The target was the ribosome hibernation promoting factor from Nitrospina.

Target sequence: MKLTVAGRKIKVTQAIEDHLHKKIKKSLHSLPDSADVQVALTVEKYRHFAEVTVKTTGYSVHAESETDDLYTAMDDAVEKAEKQLKKHKDRSKSIKIKKNTAEKDKQVS

Starting nanobody (VHH), numbered sequentially: QLQLVESGGGLVQAGGSMRLSCAASRNINIFLMGWHRQAPGKQRELVAKIFSRRIEYADSVKGRFTISRDNTKNTVYLQMNSLKVEDTAVYYCAAEDLRTGETYWGQGTQVTVSS

Here is the predicted structure of the unmutated complex.
């Protein structure tokens, strides 16, 4: 799993990156090594925004959160992404089994 | 390394609407995405930009244009309403990597507004 974090109006510190890596590893533990996780962070006045996009073979999800605290925003966005991944996983389960006998690298609709 | 392809341009009458799309070759969540335009003989100017929930518009298009993005589809949109002849330009999609400052550009799409 590759994690990339970018911020606008927020300095992305090692503490932020370490926190996100730990949270994503715990909450999204089923992601393959090829998964691409991108986190965008920003602030306007006292409102903190975190936006998480997860791209895997076959599907992607997007989640966001806005709170008064950056760490809460990051955690909530990751948890929302987990919920969406579970929905895709459940819906694509039978489709993925059929495709695994033929090929991969296709988007799931 | 990041490829951007604009579509949706063309000819439209003044007062009309048009939607531009910008398809990116990979995940754009961490990029500051934007639309710029260049009319003949003029400098390229910012139209709109978006990063997460932060959106900015040029004063000349506020209330008429809407930028949006779909990170799951790696796509950015520009909805243009109440078009004027002065909106005639080549519209370019841009992506700025906020970690490096590098900007990637599309090839542009022509928008022509006739009276």
């Amino acid at each position: 799993m590759k994690l990339t974090v970018a911020g606008r109006k927020i300095k992305v510190t090692q503490a932020i990156e370490d926190h996100l890596h730990k949270k994503i590893k715990k909450s999204l533990h089923s992601l393959p090594d090829s998964a691409d996780v991108q986190v965008a962070l920003t602030v306007e006045k006292y409102r903190h925004f975190a936006e998480v996009t997860v791209k895997t073979t076959g599907y992607s999800v997007h989640a966001e959160s806005e709170t008064d605290d950056l760490y809460t925003a990051m955690d909530d966005a990751v948890e929302k992404a987990e919920k969406q991944l579970k929905k895709h996983k459940d819906r694509s389960k039978s489709i993925k089994i059929k495709k695994n006998t033929a090929e991969k690298d296709k988007q799931v609709s | 390394q990041l490829q951007l392809v604009e579509s949706g341009g063309g000819l439209v009458q003044a007062g009309g609407s048009m939607r531009l799309s910008c398809a990116a070759s990979r995940n754009i969540n961490i990029f500051l995405m934007g639309w710029h335009r260049q009319a003949p003989g003029k400098q390229r100017e910012l139209v709109a930009k978006i990063f997460s929930r932060r959106i900015e518009y040029a004063d000349s298009v506020k209330g008429r244009f809407t930028i949006s993005r779909d990170n799951t589809k790696n796509t950015v949109y520009l909805q243009m309403n109440s078009l004027k002849v002065e909106d005639t330009a080549v519209y370019y999609c841009a992506a700025e990597d906020l970690r490096t400052g590098e900007t990637y550009w599309g090839q542009g799409t022509q928008v022509t507004v006739s009276s």

All structures and binding effects described here were computed, not measured.

## Candidate 1: I30L

The first candidate carried I30L, in the binder's CDR1, and was predicted to bind more strongly than the starting design. Isoleucine had rested against T4, A6 and Q38 on the target's strands. Leucine kept those contacts and also reached target A40, although its backbone no longer hydrogen-bonded to Q38 and neighbouring contacts shifted. Leucine branches farther from the backbone, which may have suited this shallow patch better. This candidate became the template, the design on which further edits were made.

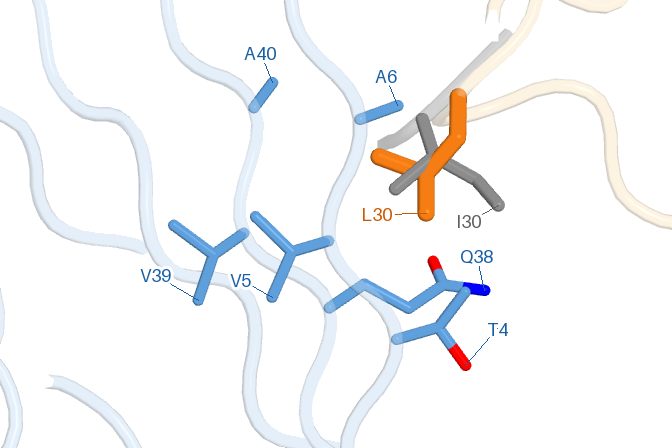
I30L, with the old side chain in gray, the new one in orange, and target residues including T4, A6, Q38 and A40 in blue. Here and below, any dashes link polar atoms that lie close in one sampled model; the description keeps to bonds found in a majority of the models.

## Candidate 2: F51Y

With F51Y in CDR2, the binder was predicted to hold the target far more loosely. Phenylalanine had lain across target A6, G7, R8, A40 and T42, whereas the tyrosine variant could not be placed reliably. Tyrosine adds only a hydroxyl, so the likely cost was crowding or the burial of a polar group without a partner. The edit was dropped.

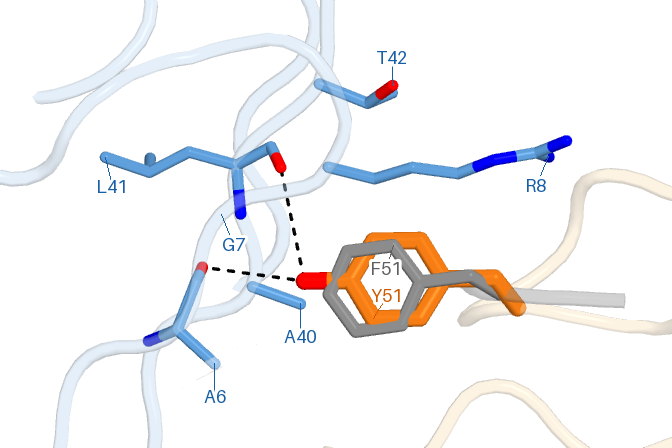
F51Y beside target A6, G7, R8, A40 and T42.

## Candidate 3: L32Y

In terms of predicted binding, L32Y made the binder far inferior to the template and was not kept. This CDR1 leucine had leaned on target R8, whose long side chain offers nonpolar surface below its charged tip. Tyrosine can stack on arginine, but here it gave no dependable bound arrangement, perhaps because the ring lacked room.

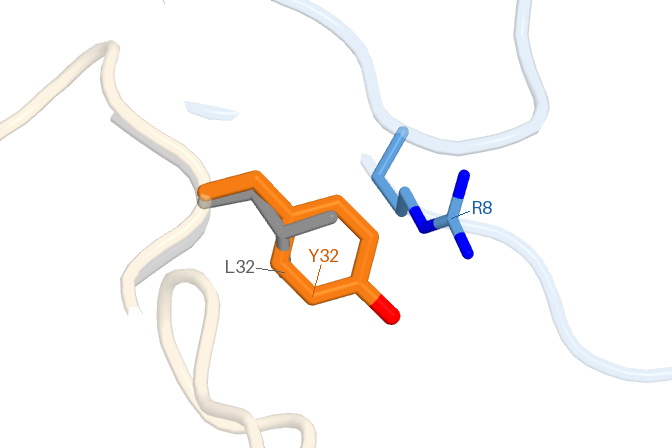
L32Y near target R8, with the variant laid onto the template's pose.

## Candidate 4: F51Q

F51Q was evaluated next, and modelled binding was much weaker than the template's. The edit replaced the ring covering target A6, G7 and A40 with a flexible polar amide, and no convincing complex emerged. Such small target residues leave a low, largely nonpolar surface, which glutamine was probably ill suited to cover. The binder kept F51.

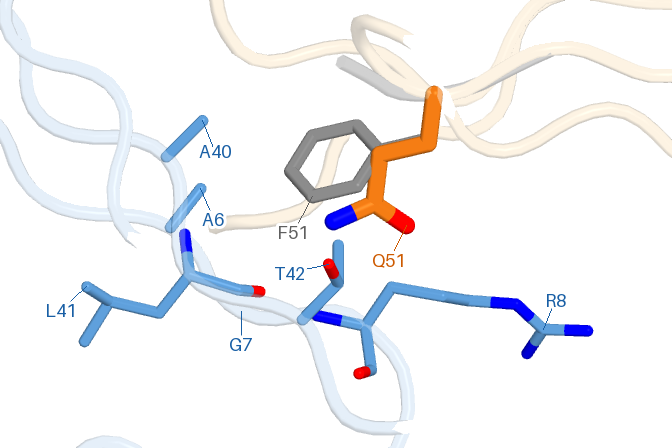
F51Q overlaid on the template's pose, with target A6, G7, R8, A40 and T42.

## Candidate 5: N29L

As for N29L in CDR1, the binder was expected to bind much like the template. Asparagine's hydrogen bond to target Q38 gave way to leucine packing against target Q38, A40 and E51. Elsewhere, binder R53 exchanged packing on target E64 for contact with F49 and a salt bridge to E66, while binder L98 lost touch with target R8. Gains and losses apparently balanced, and the template stayed unchanged.

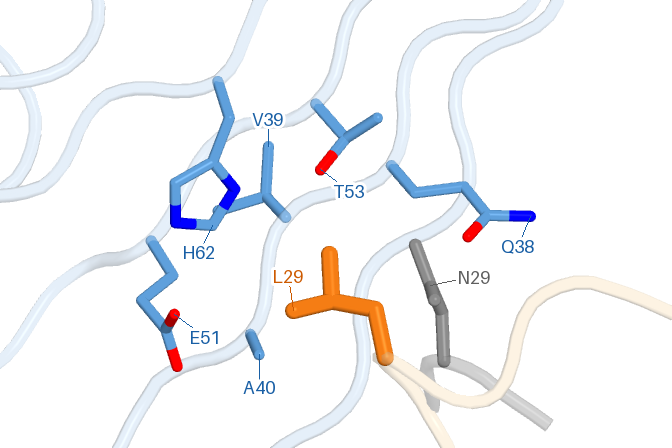
N29L among target Q38, A40, E51 and T53.

## Candidate 6: L98S

For binding the target, the CDR3 edit L98S was predicted to be inferior to the template. Like binder L32, L98 had rested against target R8, and with serine the binder's position became uncertain. A short polar side chain presumably could not cover the arginine's hydrocarbon stem as leucine had, so leucine stayed.

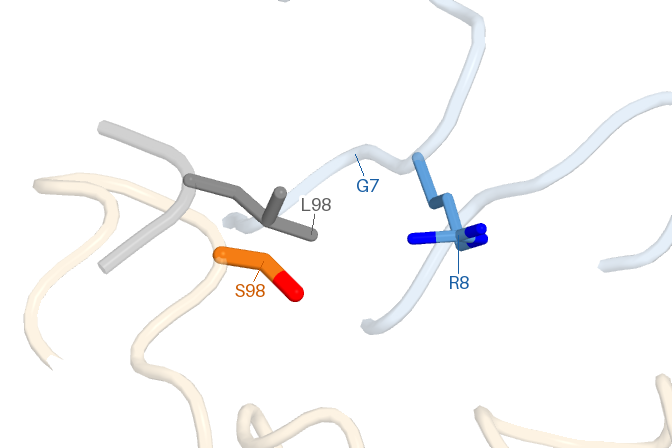
L98S next to target G7 and R8.

## Candidate 7: L30F

The candidate carrying L30F was computed to bind far more weakly than the template and was set aside. Leucine had fitted among target T4, A6, Q38 and A40, but phenylalanine yielded no trustworthy placement. Both side chains are hydrophobic, which suggested that the trouble lay in the size and rigidity of the ring.

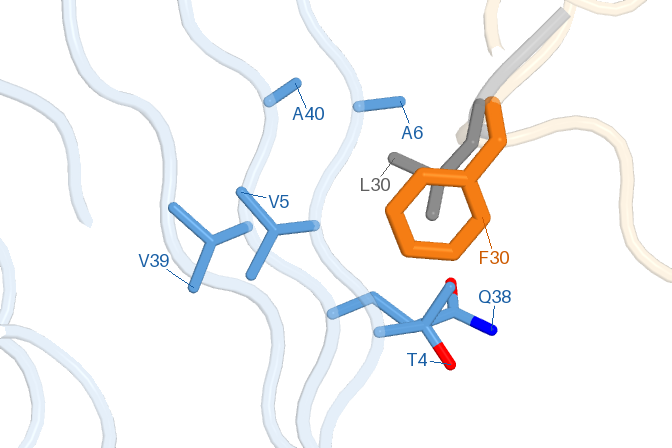
L30F facing target T4, A6, Q38 and A40.

## Candidate 8: F51W

With F51W, the predicted grip on the target was looser, and the edit was not adopted. Tryptophan preserved an aromatic face for the patch around target A6, A40 and T42, yet the complex was too uncertain to read new contacts from. Its double ring may have been too large, although its hydrophobic character could explain why it cost less than glutamine.

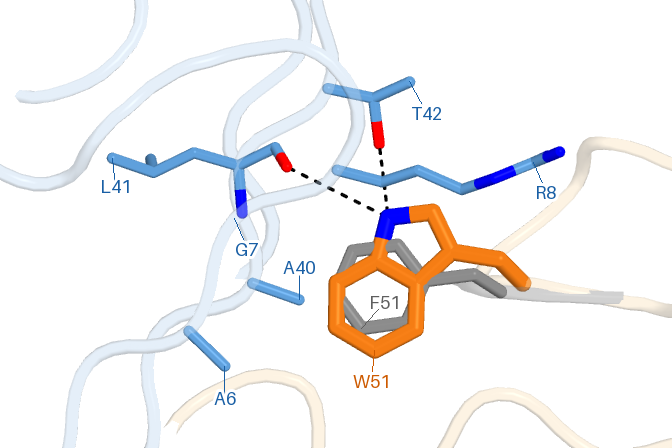
F51W over target A6, G7, R8, A40 and T42.

## Candidate 9: R99I

In predicted binding, R99I in CDR3 left the binder about on par with the template. Arginine had touched target T4 and A6. Isoleucine retained the A6 contact, and binder N29 gained a hydrogen bond to target T53. The arginine had formed no salt bridge with the target, which may be why its charge seemed dispensable. With no clear gain, the template kept R99.

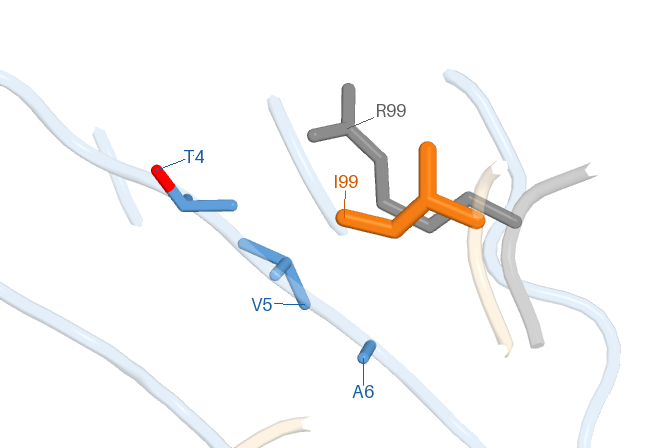
R99I alongside target T4, V5 and A6.

## Candidate 10: F51S

When F51S was evaluated, the binder was predicted to bind much more weakly than the template. No reliable complex was obtained. Serine is polar and far too short to span the surface from target A6 to T42 as phenylalanine had, so it probably left that patch uncovered. The edit was discarded.

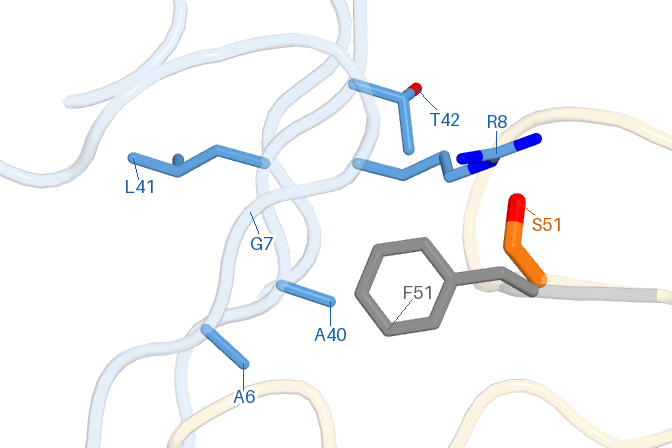
F51S superimposed on the template's pose, near target A6, R8, A40 and T42.

## Candidate 11: E56Y

As for E56Y in CDR2, the modelled binder held the target more loosely. Glutamate had only grazed target R8 and K9, and the tyrosine variant had no well-defined placement, so direct contacts explained little. Charges attract over a distance, however, and removing an acid near these basic residues may have been the cost. The binder retained E56.

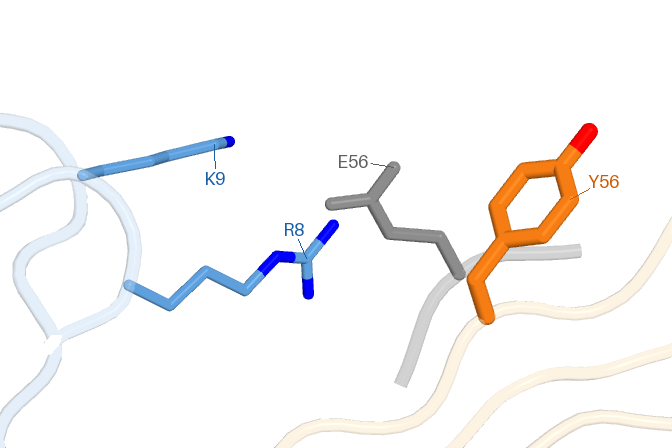
E56Y near target R8 and K9.

## Candidate 12: L30E

In terms of computed binding, L30E made the binder far inferior to the template. Leucine's packing against target T4, A6, Q38 and A40 was replaced by no credible alternative. Glutamate is costly to strip of water, and those residues offered no positive charge in return, a plausible reason for the loss. Leucine remained in place.

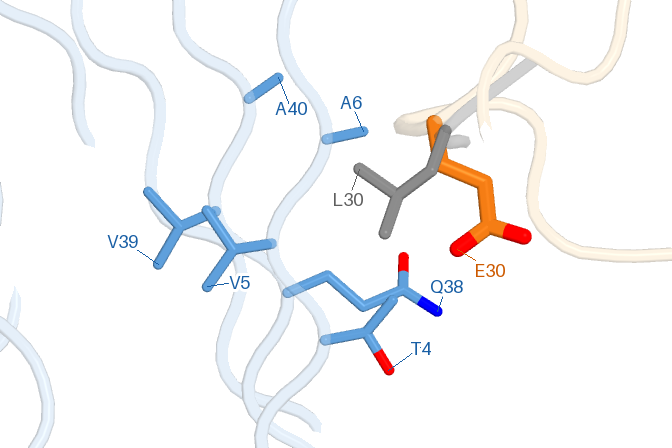
L30E against target T4, A6, Q38 and A40.

## Candidate 13: R54M

The next candidate carried R54M, in CDR2, and was predicted to bind more strongly than the template. Arginine had touched target K9 and E44 and hydrogen-bonded to the backbone of target V43, but its positive charge sat close to that of K9, a loop residue. Methionine gave up the hydrogen bond and settled against target T42, E44 and F49. Next door, binder R53 traded packing on target E64 for contact with F49 and a salt bridge to E66.

Relief of charge repulsion and new nonpolar packing probably outweighed the lost bond. This candidate, containing I30L and R54M, became the template.

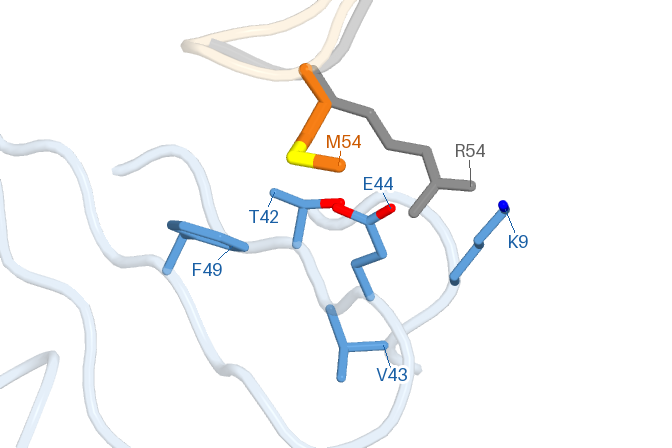
R54M among target K9, T42, V43, E44 and F49.

## Candidate 14: L30F

With L30F on the new template, the binder was expected to hold the target far more loosely. As before, replacing the leucine that lay against target T4, A6, Q38 and A40 left no dependable complex. The change in CDR2 had apparently done nothing to make room for a ring here, and the edit was rejected.

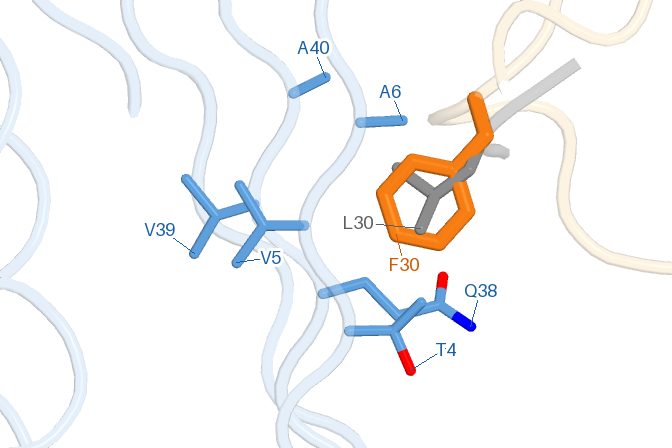
L30F with target T4, A6, Q38 and A40 around it.

## Candidate 15: N27H

For target binding, the CDR1 edit N27H was predicted to be inferior to the template. Asparagine had hydrogen-bonded to target Q38, whereas histidine touched and hydrogen-bonded to target K55. Binder M54 also lost contact with target F49 and met K9 instead. The new interactions seemingly did not repay the old ones, so the binder kept N27.

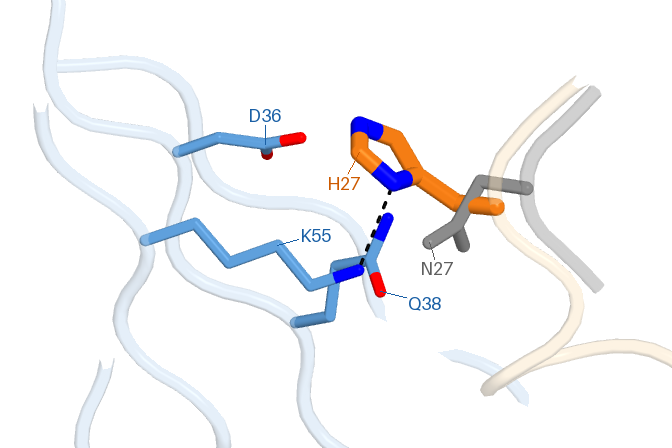
N27H near target D36, Q38 and K55.

## Candidate 16: F51L

On evaluation, F51L gave weaker predicted binding than the template. Leucine still touched target R8 and T42 but no longer reached A6 or A40, and binder L30 also lost target A6. Among other shifts, binder N27 lost its hydrogen bond to target Q38, and binder S52 switched its bond from target E51 to E64. A smaller hydrophobic side chain appeared to do only part of the ring's job, and the edit was not kept.

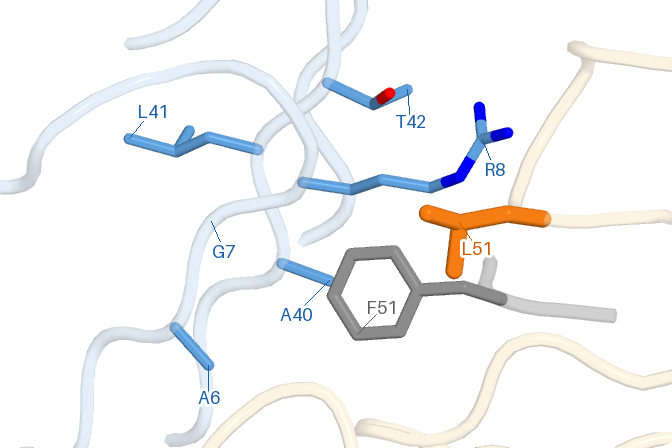
F51L beside target A6, R8, A40 and T42.

## Candidate 17: N29Y

As for N29Y, the computed hold on the target was looser, and the template stood. Tyrosine lay against target Q38 and T53 but gave up asparagine's hydrogen bond to Q38. Leucine had lost that bond on the earlier template without a clear penalty, so the bond alone was an unlikely explanation. The bulkier ring may have compensated less well than leucine, which had reached target A40 and E51.

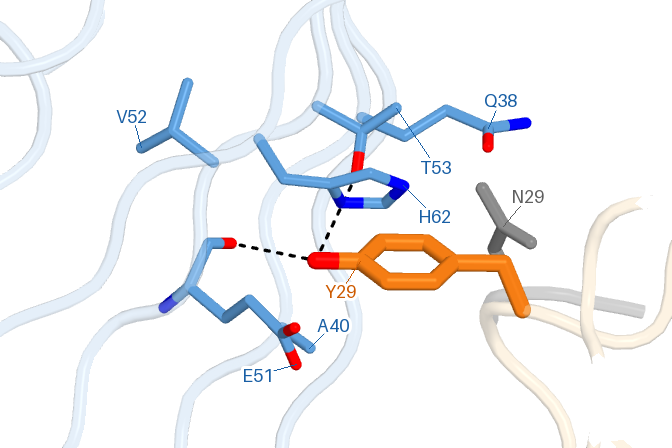
N29Y among target Q38, A40, E51 and T53.

## Candidate 18: F51T

In modelled binding, F51T made the binder far inferior to the template and was dropped. Phenylalanine had covered target A6, R8, A40 and T42, while the threonine variant could not be positioned with confidence. Threonine has a methyl group that serine lacks, but it was probably still too small and polar for this surface.

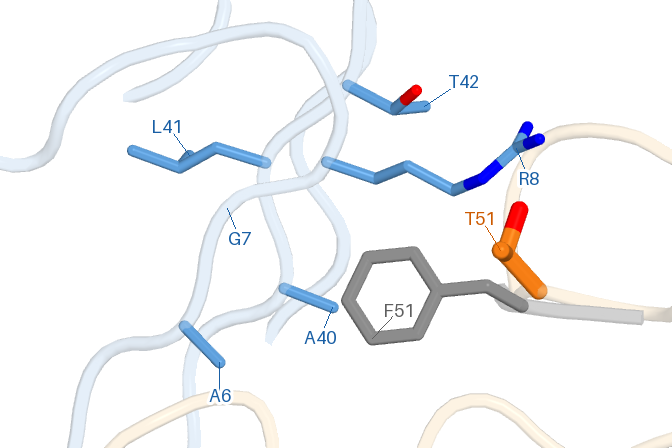
F51T laid onto the template's pose, with target A6, R8, A40 and T42.

## Candidate 19: I55P

The candidate carrying I55P, in CDR2, was predicted to bind more strongly than the template. Neither isoleucine nor proline made lasting contact with the target, so the contacts did not explain the gain. Proline restricts the backbone and may have steadied the segment holding binder M54 and E56, though that remained conjecture. The edit was kept.

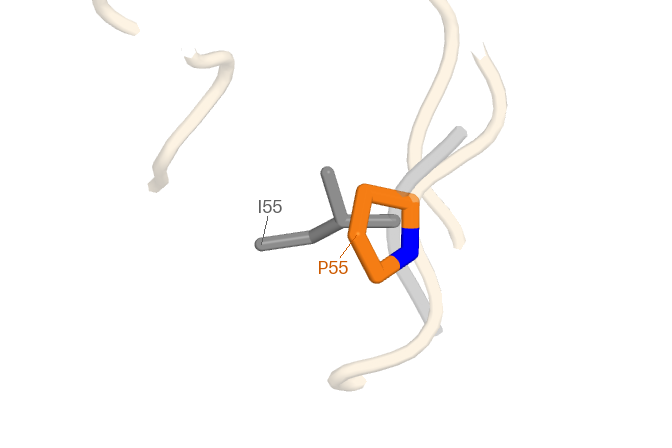
I55P, with no target residue close enough to be drawn.

Candidate 19 was the best design overall, combining I30L, R54M and I55P. Its predicted binding was far better than the starting design's, and its interface was modelled with moderate confidence.

Final sequence: QLQLVESGGGLVQAGGSMRLSCAASRNINLFLMGWHRQAPGKQRELVAKIFSRMPEYADSVKGRFTISRDNTKNTVYLQMNSLKVEDTAVYYCAAEDLRTGETYWGQGTQVTVSS

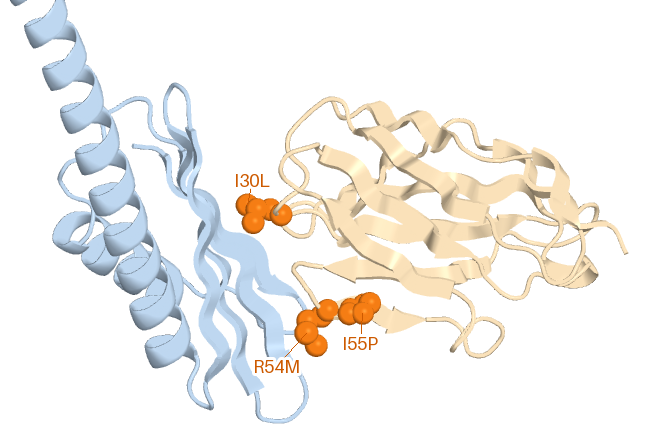
The whole final complex, with the target in pale blue, the binder in pale orange and the side chains changed by I30L, R54M and I55P as orange spheres.

## What this target wanted from a binder

The predictions favored well-sized hydrophobic side chains over the target's strands, especially around A6 and A40. Binder F51 and L30 appeared to carry this part of the interface. Every replacement tried at position 51 lowered predicted binding, with leucine and tryptophan costing less than tyrosine, glutamine, serine or threonine. At position 30, leucine was preferred to isoleucine, and phenylalanine and glutamate were strongly disfavored.

Around target R8 and K9, the predictions favored leucines at binder positions 32 and 98, an acid at 56 and neutral methionine at 54. In the final model, binder E56 formed salt bridges with both basic residues, while M54 lay against target E44 and F49. Proline was favored between them, at 55. Near target Q38, asparagine suited binder positions 27 and 29, although 29 also accepted leucine, just as 99 accepted isoleucine near target A6.

The main things the predictions argued against were polar or charged groups on the alanine patch, larger rings where smaller side chains already fitted, and a positive charge beside target K9.